Scientist: The target is an anti-sigma factor antagonist from Desulfovibrionaceae: MENLTIKRLGGALLLKYAGEITLEMTADLKRRLEAELGEGEGQVRAVVIDLSAVPFMDSSGIGFLVSCNTRMKSSGKAFYLYQLSPAVEKTLGLVQLLGFFSVLPDETALTGVCE

The starting nanobody, numbered sequentially along its chain, is: QVQLVESGGGLVQPGGSLRLSCAASGSGFGLKDHGWYRQAPGKQRELVAHINFAGATYYADSVKGRFTISRDNAKNTVYLQMNSLKPEDTAVYYCNEGFGGYDDDGFDDDIFILSWGQGTQVTVSS

A model of the two together, with the target as the first chain:
Amino acid sequence: MENLTIKRLGGALLLKYAGEITLEMTADLKRRLEAELGEGEGQVRAVVIDLSAVPFMDSSGIGFLVSCNTRMKSSGKAFYLYQLSPAVEKTLGLVQLLGFFSVLPDETALTGVCE
Amino acid sequence: QVQLVESGGGLVQPGGSLRLSCAASGSGFGLKDHGWYRQAPGKQRELVAHINFAGATYYADSVKGRFTISRDNAKNTVYLQMNSLKPEDTAVYYCNEGFGGYDDDGFDDDIFILSWGQGTQVTVSS
């Protein structure tokens, strides 16, 4: 998946996807995330998803984000969003989920999670 | 803030039909998935029908061919047309809004439910 960057930064896994998050993409995103978590399972304490380059997201994409949040919390780990695009922010607001996710406000907060 | 209100339940004879409606208030109706569940006395709440934001549908085996889920985005309303009703269809029917439930294997139970309605009673009896 050429539009996907995954980096391990300290105890965090930072995921950045550029493009629309729809049903076709969620299967690939889940598979890639699971592979990265499996390899570093004991060392990864948080997942951070950068959504700054996501111009559109449907209910499948929202379901993917909720599923990630649930999986991380069930394992005693943290899940964060970072840099919401205007479209993502509007969509999450319209479906009343902005308060559901933990959103990192800036790069200082991101650095803190990675340490 | 989103409220879901079911209506259209009642008493009907076996072989009869009913149409349930679920009116949603608030924003984002067309961005969400919708479902109908039912709970009979002494039983667990079970999925009856599901429709995703794009209109793909799923039905429990016990109702396939008899029930049809649909929605009208302009009216923020989800419907369940129930035909050929049987006594075992007697239950309180609940609608919901949520996300997920589809993957490579088709429909699964991993649905995030955002909100539930209060329910409407359907009774199938002579």

Colleague: Every structure and outcome here is a computational prediction about the interface, not a measurement.

Scientist: Would you keep the G28P mutant or drop it?

Colleague: Drop it; predicted binding suffers badly. Gly28, in the binder's CDR1, only grazes the target's Leu94 and Val95, and with proline the complex cannot be placed reliably. Proline restricts the backbone, so this loop may need a shape that glycine allows.

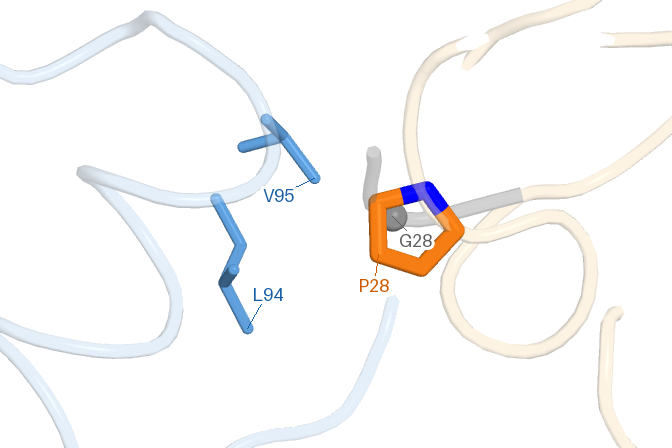
G28P near the target's Leu94 and Val95, with the old side chain gray, the new one orange and target residues blue. Throughout, dashed lines are the polar contacts of just the one model drawn; the text counts only contacts that most of the models share.

Scientist: Is F99E better, worse or the same as the starting design?

Colleague: Far worse, by prediction. Phe99 in CDR3 rests against the target's Ser59, Ile62, Val95 and Leu97, a mostly hydrophobic patch. The glutamate mutant has no dependable docking arrangement, plausibly because burying a charge there costs too much.

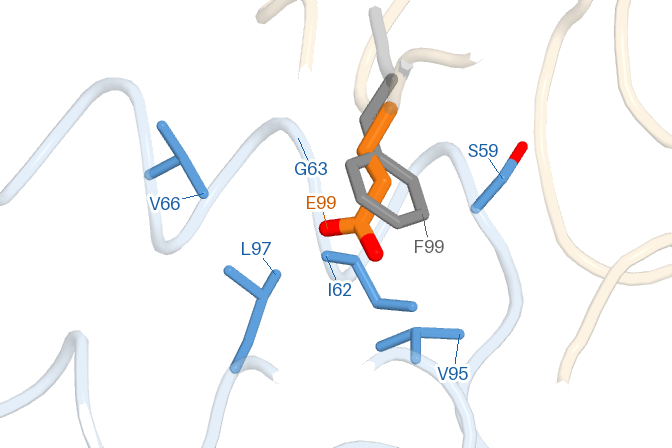
F99E laid onto the earlier design's pose, near the target's Ser59, Ile62, Val95 and Leu97.

Scientist: Does S27K bring about stronger binding?

Colleague: No, predicted binding weakens. Ser27 in CDR1 hydrogen-bonds to the target's Gln96 and the backbone of Leu94. With lysine the binding mode becomes uncertain; a long, charged chain probably cannot reproduce those short-range bonds.

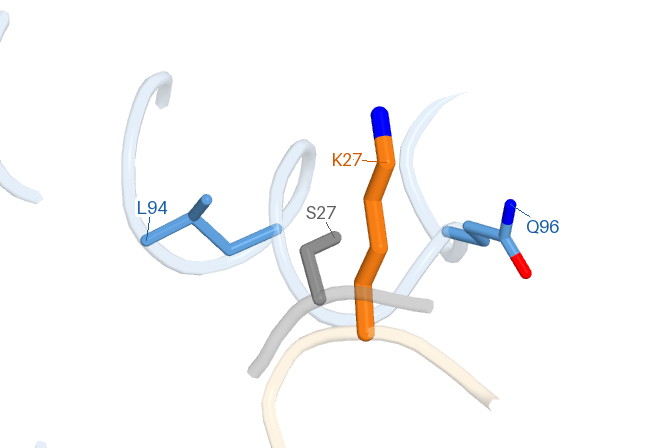
S27K beside the target's Leu94 and Gln96.

Scientist: How do G28I and F112M together affect the thermodynamic favourability of binding?

Colleague: It goes down sharply in the prediction, and no trustworthy arrangement emerges. Isoleucine adds bulk where Gly28 skims the target's Leu94 and Val95. Methionine replaces the CDR3 ring that lies against the target's Val66 and Phe100. Either could be responsible, though both mutants that replace Gly28 fare badly.

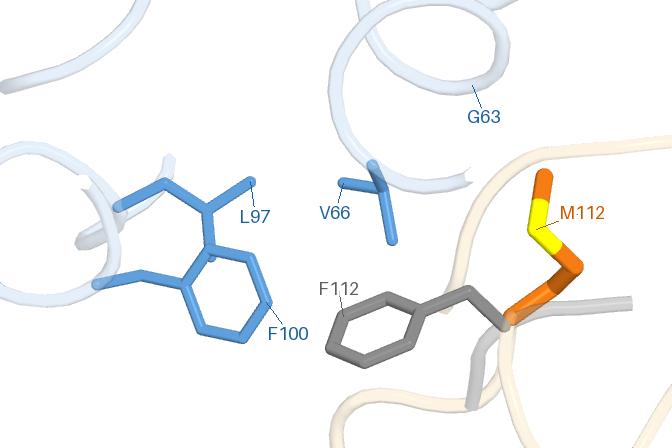
F112M laid onto the earlier design's pose, near the target's Val66, Leu97 and Phe100.

Scientist: What is your verdict on F99V: a help, a hindrance or neither?

Colleague: A predicted help, making this the best design so far. Valine keeps only the target's Ile62 from phenylalanine's four partners. However, the binder's Gly100 gains a backbone-to-backbone hydrogen bond with the target's Ser59, and its Ser27 settles against Leu94. A smaller side chain may let the loop sit closer while staying nonpolar, unlike glutamate.

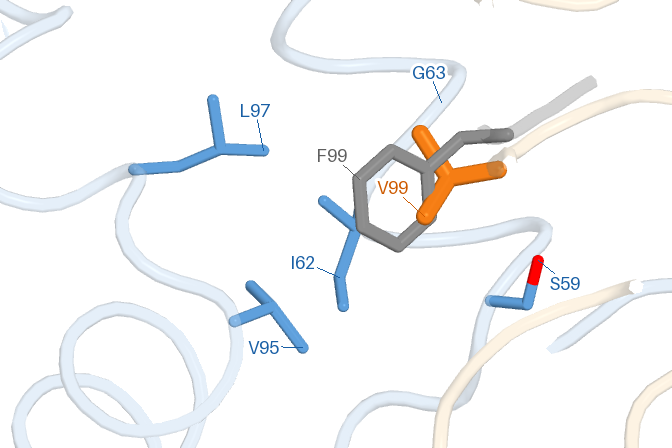
F99V among the target's Ser59, Ile62, Val95 and Leu97.

Scientist: Would you keep or drop L114V, added to that design?

Colleague: Either way; predicted binding hardly shifts, so Leu114 stays. Both side chains at this CDR3 position touch the target's Leu97. In the mutant, the binder's Val99 also reaches Leu97, while its Val2 and Ser27 add contacts with the target's Gln96, without a net benefit. A slightly shorter aliphatic group seems tolerated.

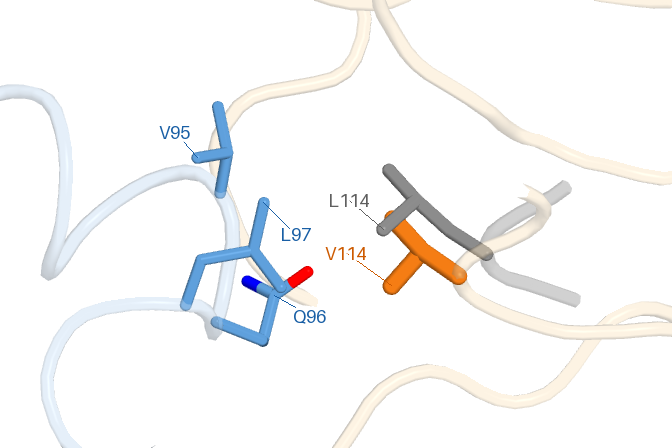
L114V near the target's Val95, Gln96 and Leu97.

Scientist: Is G101I better, worse or the same as the best design so far?

Colleague: Better, by prediction, and it is carried forward. Gly101 in CDR3 has no lasting contact, whereas isoleucine lies against the target's Gly63. A glycine in a helix leaves room that a nonpolar side chain can plausibly fill. The binder's Tyr102 also gains contacts with the target's Leu23 and Ser60. The target's Ser59 changes partners, losing hydrogen bonds to the binder's Asp33 and Gly100 and gaining a backbone bond with Leu31.

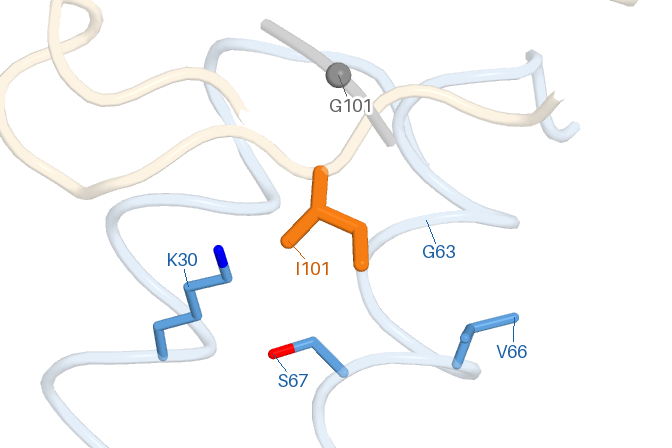
G101I with the old binder laid onto the new pose, near the target's Lys30, Gly63, Val66 and Ser67.

Scientist: Does K32I give stronger binding than that design?

Colleague: No, computed binding weakens. Lys32 in CDR1 leans on the target's Val95 and hydrogen-bonds to Gln96. Isoleucine keeps the first contact but has no polar tip for the second. The binder's Ser27 also loses its hold on Leu94 and Gln96. Its Asp33 regains the target's Ser59, and Val99 meets Ser59 and Gly63, but these apparently fail to compensate.

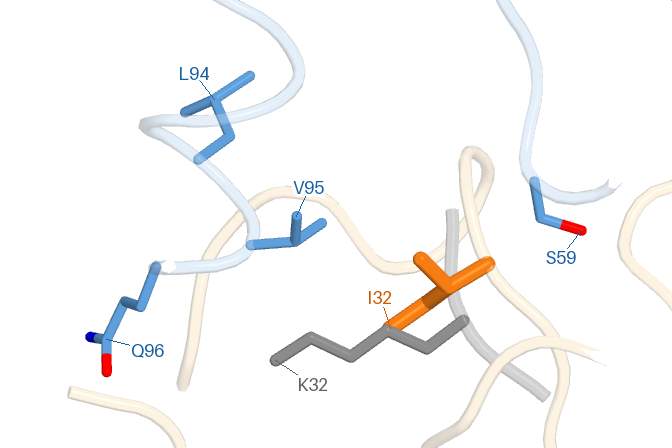
K32I near the target's Ser59, Leu94, Val95 and Gln96.

Scientist: What does L114F do to the favourability of binding?

Colleague: It drops steeply in the prediction. The binder's Leu114 sits against the target's Leu97, and with phenylalanine the complex cannot be positioned with confidence. Since valine is tolerated on the earlier design, the likely problem is a ring too bulky for the space.

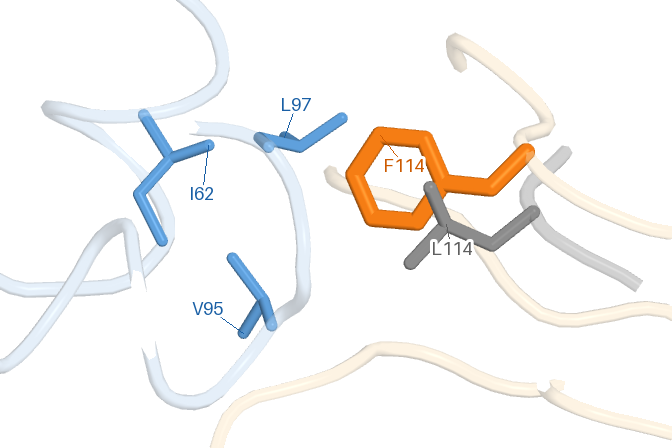
L114F near the target's Ile62, Val95 and Leu97.

Scientist: Is D104M a help, a hindrance or neither?

Colleague: A predicted hindrance. Asp104 in CDR3 only brushes the target's Ala27, and methionine makes fuller contact with it, so the contacts don't explain the loss. A greasy side chain may be a poor match for a helix that also carries Lys30 and Arg31.

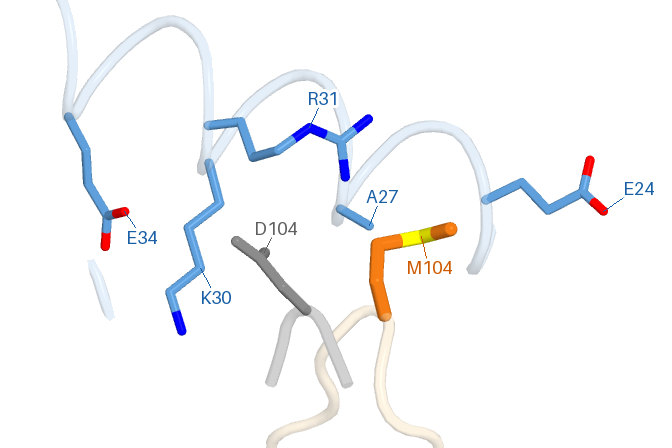
D104M near the target's Glu24, Ala27, Lys30, Arg31 and Glu34.

Scientist: Would you keep a mutant with both S27R and I101Y?

Colleague: Drop it; predicted binding suffers greatly. Arginine loses the hydrogen bonds of the binder's Ser27 and merely skims the target's Gly93, Leu94 and Gln96. Tyrosine leaves Ile101's partner, the target's Gly63, for Thr26, Lys30 and Phe64. The binder's Lys32 also loses its bond to Gln96, and Tyr102 its contact with Ser60. The blame cannot be divided, although the result echoes lysine at position 27.

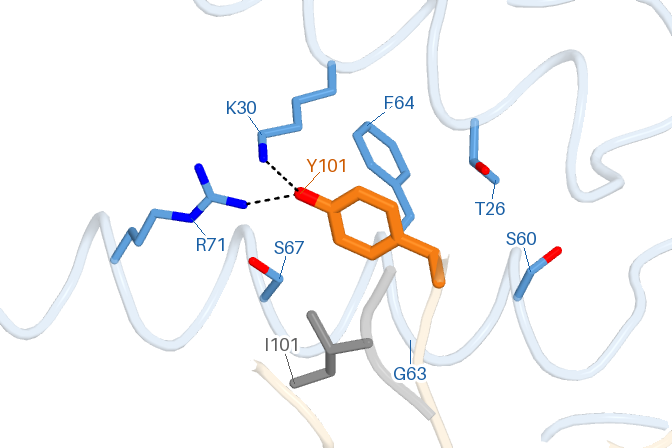
I101Y near the target's Thr26, Lys30, Gly63 and Phe64.

Scientist: Is I101Y with D104A better, worse or the same as the best design so far?

Colleague: Far worse, by prediction. The binder's Tyr101 keeps the target's Gly63, adds Lys30 and Phe64, and hydrogen-bonds to the backbone of Thr26. Alanine loses Asp104's faint touch on the target's Ala27. The richer contacts don't account for the decline. Tyrosine is common to both double mutants and may be too large here, but it is never tested alone.

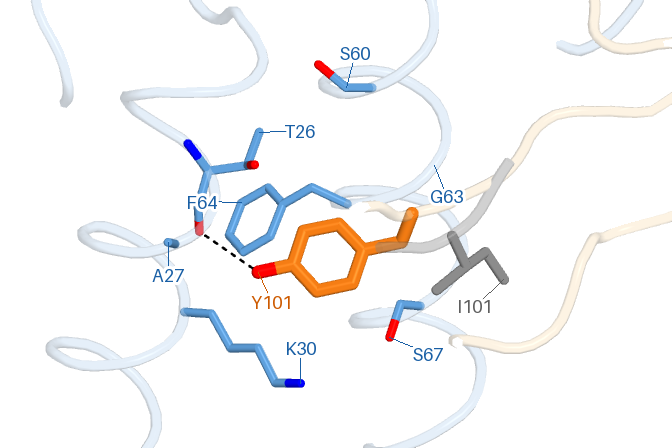
I101Y near the target's Thr26, Ala27, Lys30, Gly63 and Phe64.

Scientist: Does D104N strengthen binding?

Colleague: No; predicted binding roughly matches the best design so far, which keeps Asp104. Asparagine trades a glancing contact with the target's Ala27 for equally light ones with Lys30 and Glu34. Taken with the methionine result, this suggests that being small and polar matters more here than carrying a charge.

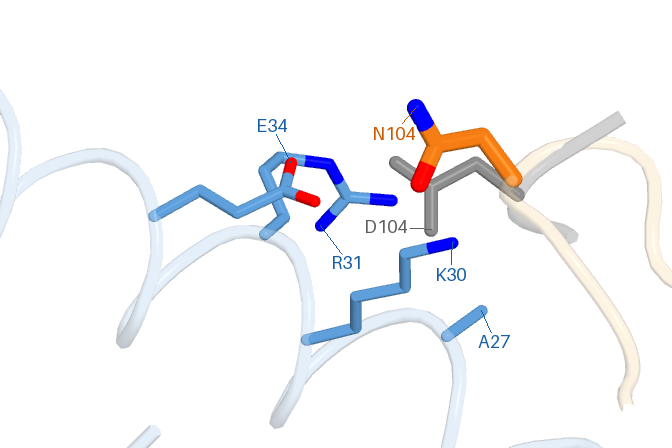
D104N near the target's Ala27, Lys30, Arg31 and Glu34.

Scientist: How is the favourability of binding affected by L31F together with D108F?

Colleague: It goes up in the prediction, and both substitutions are carried forward. In CDR1, Phe31 retains leucine's contacts with the target's Leu94 and Val95 and its backbone hydrogen bond to Ser59. It also lies against Asp58, Ser59, Ile62 and Thr91. Position 108 in CDR3 has no persistent contact before or after.

Elsewhere, the binder's Phe53 gains the target's Ser60, Phe112 gains Leu97, and Asp104 forms a backbone hydrogen bond with Arg31, while Ser27 lets go of Leu94 and Gln96. Fuller packing by the Phe31 ring is a plausible explanation, but neither substitution is isolated, so neither can take the credit.

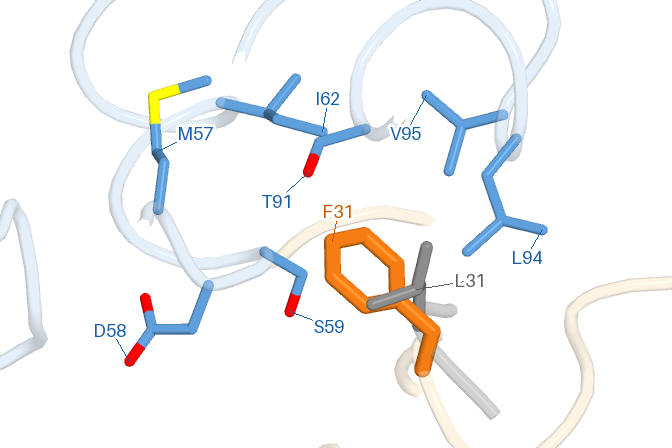
L31F among the target's Asp58, Ser59, Ile62, Thr91, Leu94 and Val95.

Scientist: And your verdict on F112Y: a help, a hindrance or neither?

Colleague: Neither, really, by prediction, so Phe112 stays. Both rings at this CDR3 position rest on the target's Val66, Leu97 and Phe100. The ring seems to do the work, with the hydroxyl making little difference.

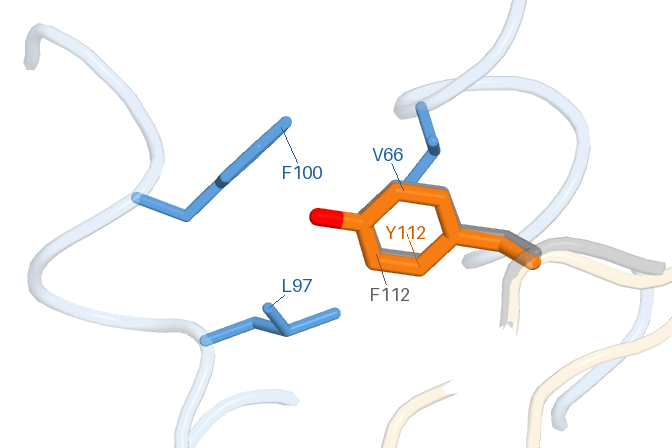
F112Y against the target's Val66, Leu97 and Phe100.

Scientist: Which design comes out best overall?

Colleague: The one carrying L31F, F99V, G101I and D108F. It has a confidently modelled interface and is predicted to bind far better than the start: QVQLVESGGGLVQPGGSLRLSCAASGSGFGFKDHGWYRQAPGKQRELVAHINFAGATYYADSVKGRFTISRDNAKNTVYLQMNSLKPEDTAVYYCNEGVGIYDDDGFFDDIFILSWGQGTQVTVSS

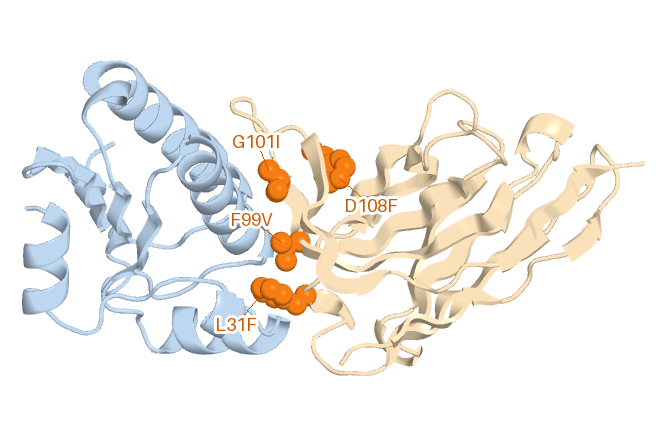
The whole final complex, with the target pale blue, the binder pale orange and the side chains that differ from the start as orange spheres.

Scientist: What does this target want from a binder?

Colleague: The predictions favor nonpolar side chains of the right size over its helical patch of Ile62, Gly63, Val66, Leu94, Val95, Leu97 and Phe100. On the binder, that means a compact valine at 99, isoleucine at 101, phenylalanine or tyrosine at 112, and leucine or valine at 114. Phenylalanine at 31 spans much of the patch, though its benefit is seen only alongside D108F.

Around that core, they favor lysine over isoleucine at 32 and a small polar residue at 104. The binder's Phe53 and Tyr102, never varied, add contacts around the target's Ser60, and backbone hydrogen bonds reach its Ser59, Lys30 and Arg31.

They disfavor glutamate at binder position 99, phenylalanine at 114, methionine at 104, long basic side chains at 27 and replacing Gly28, especially with proline. Tyrosine at 101 is also suspect. Extra contacts alone are a poor guide here, since fit appears to matter more.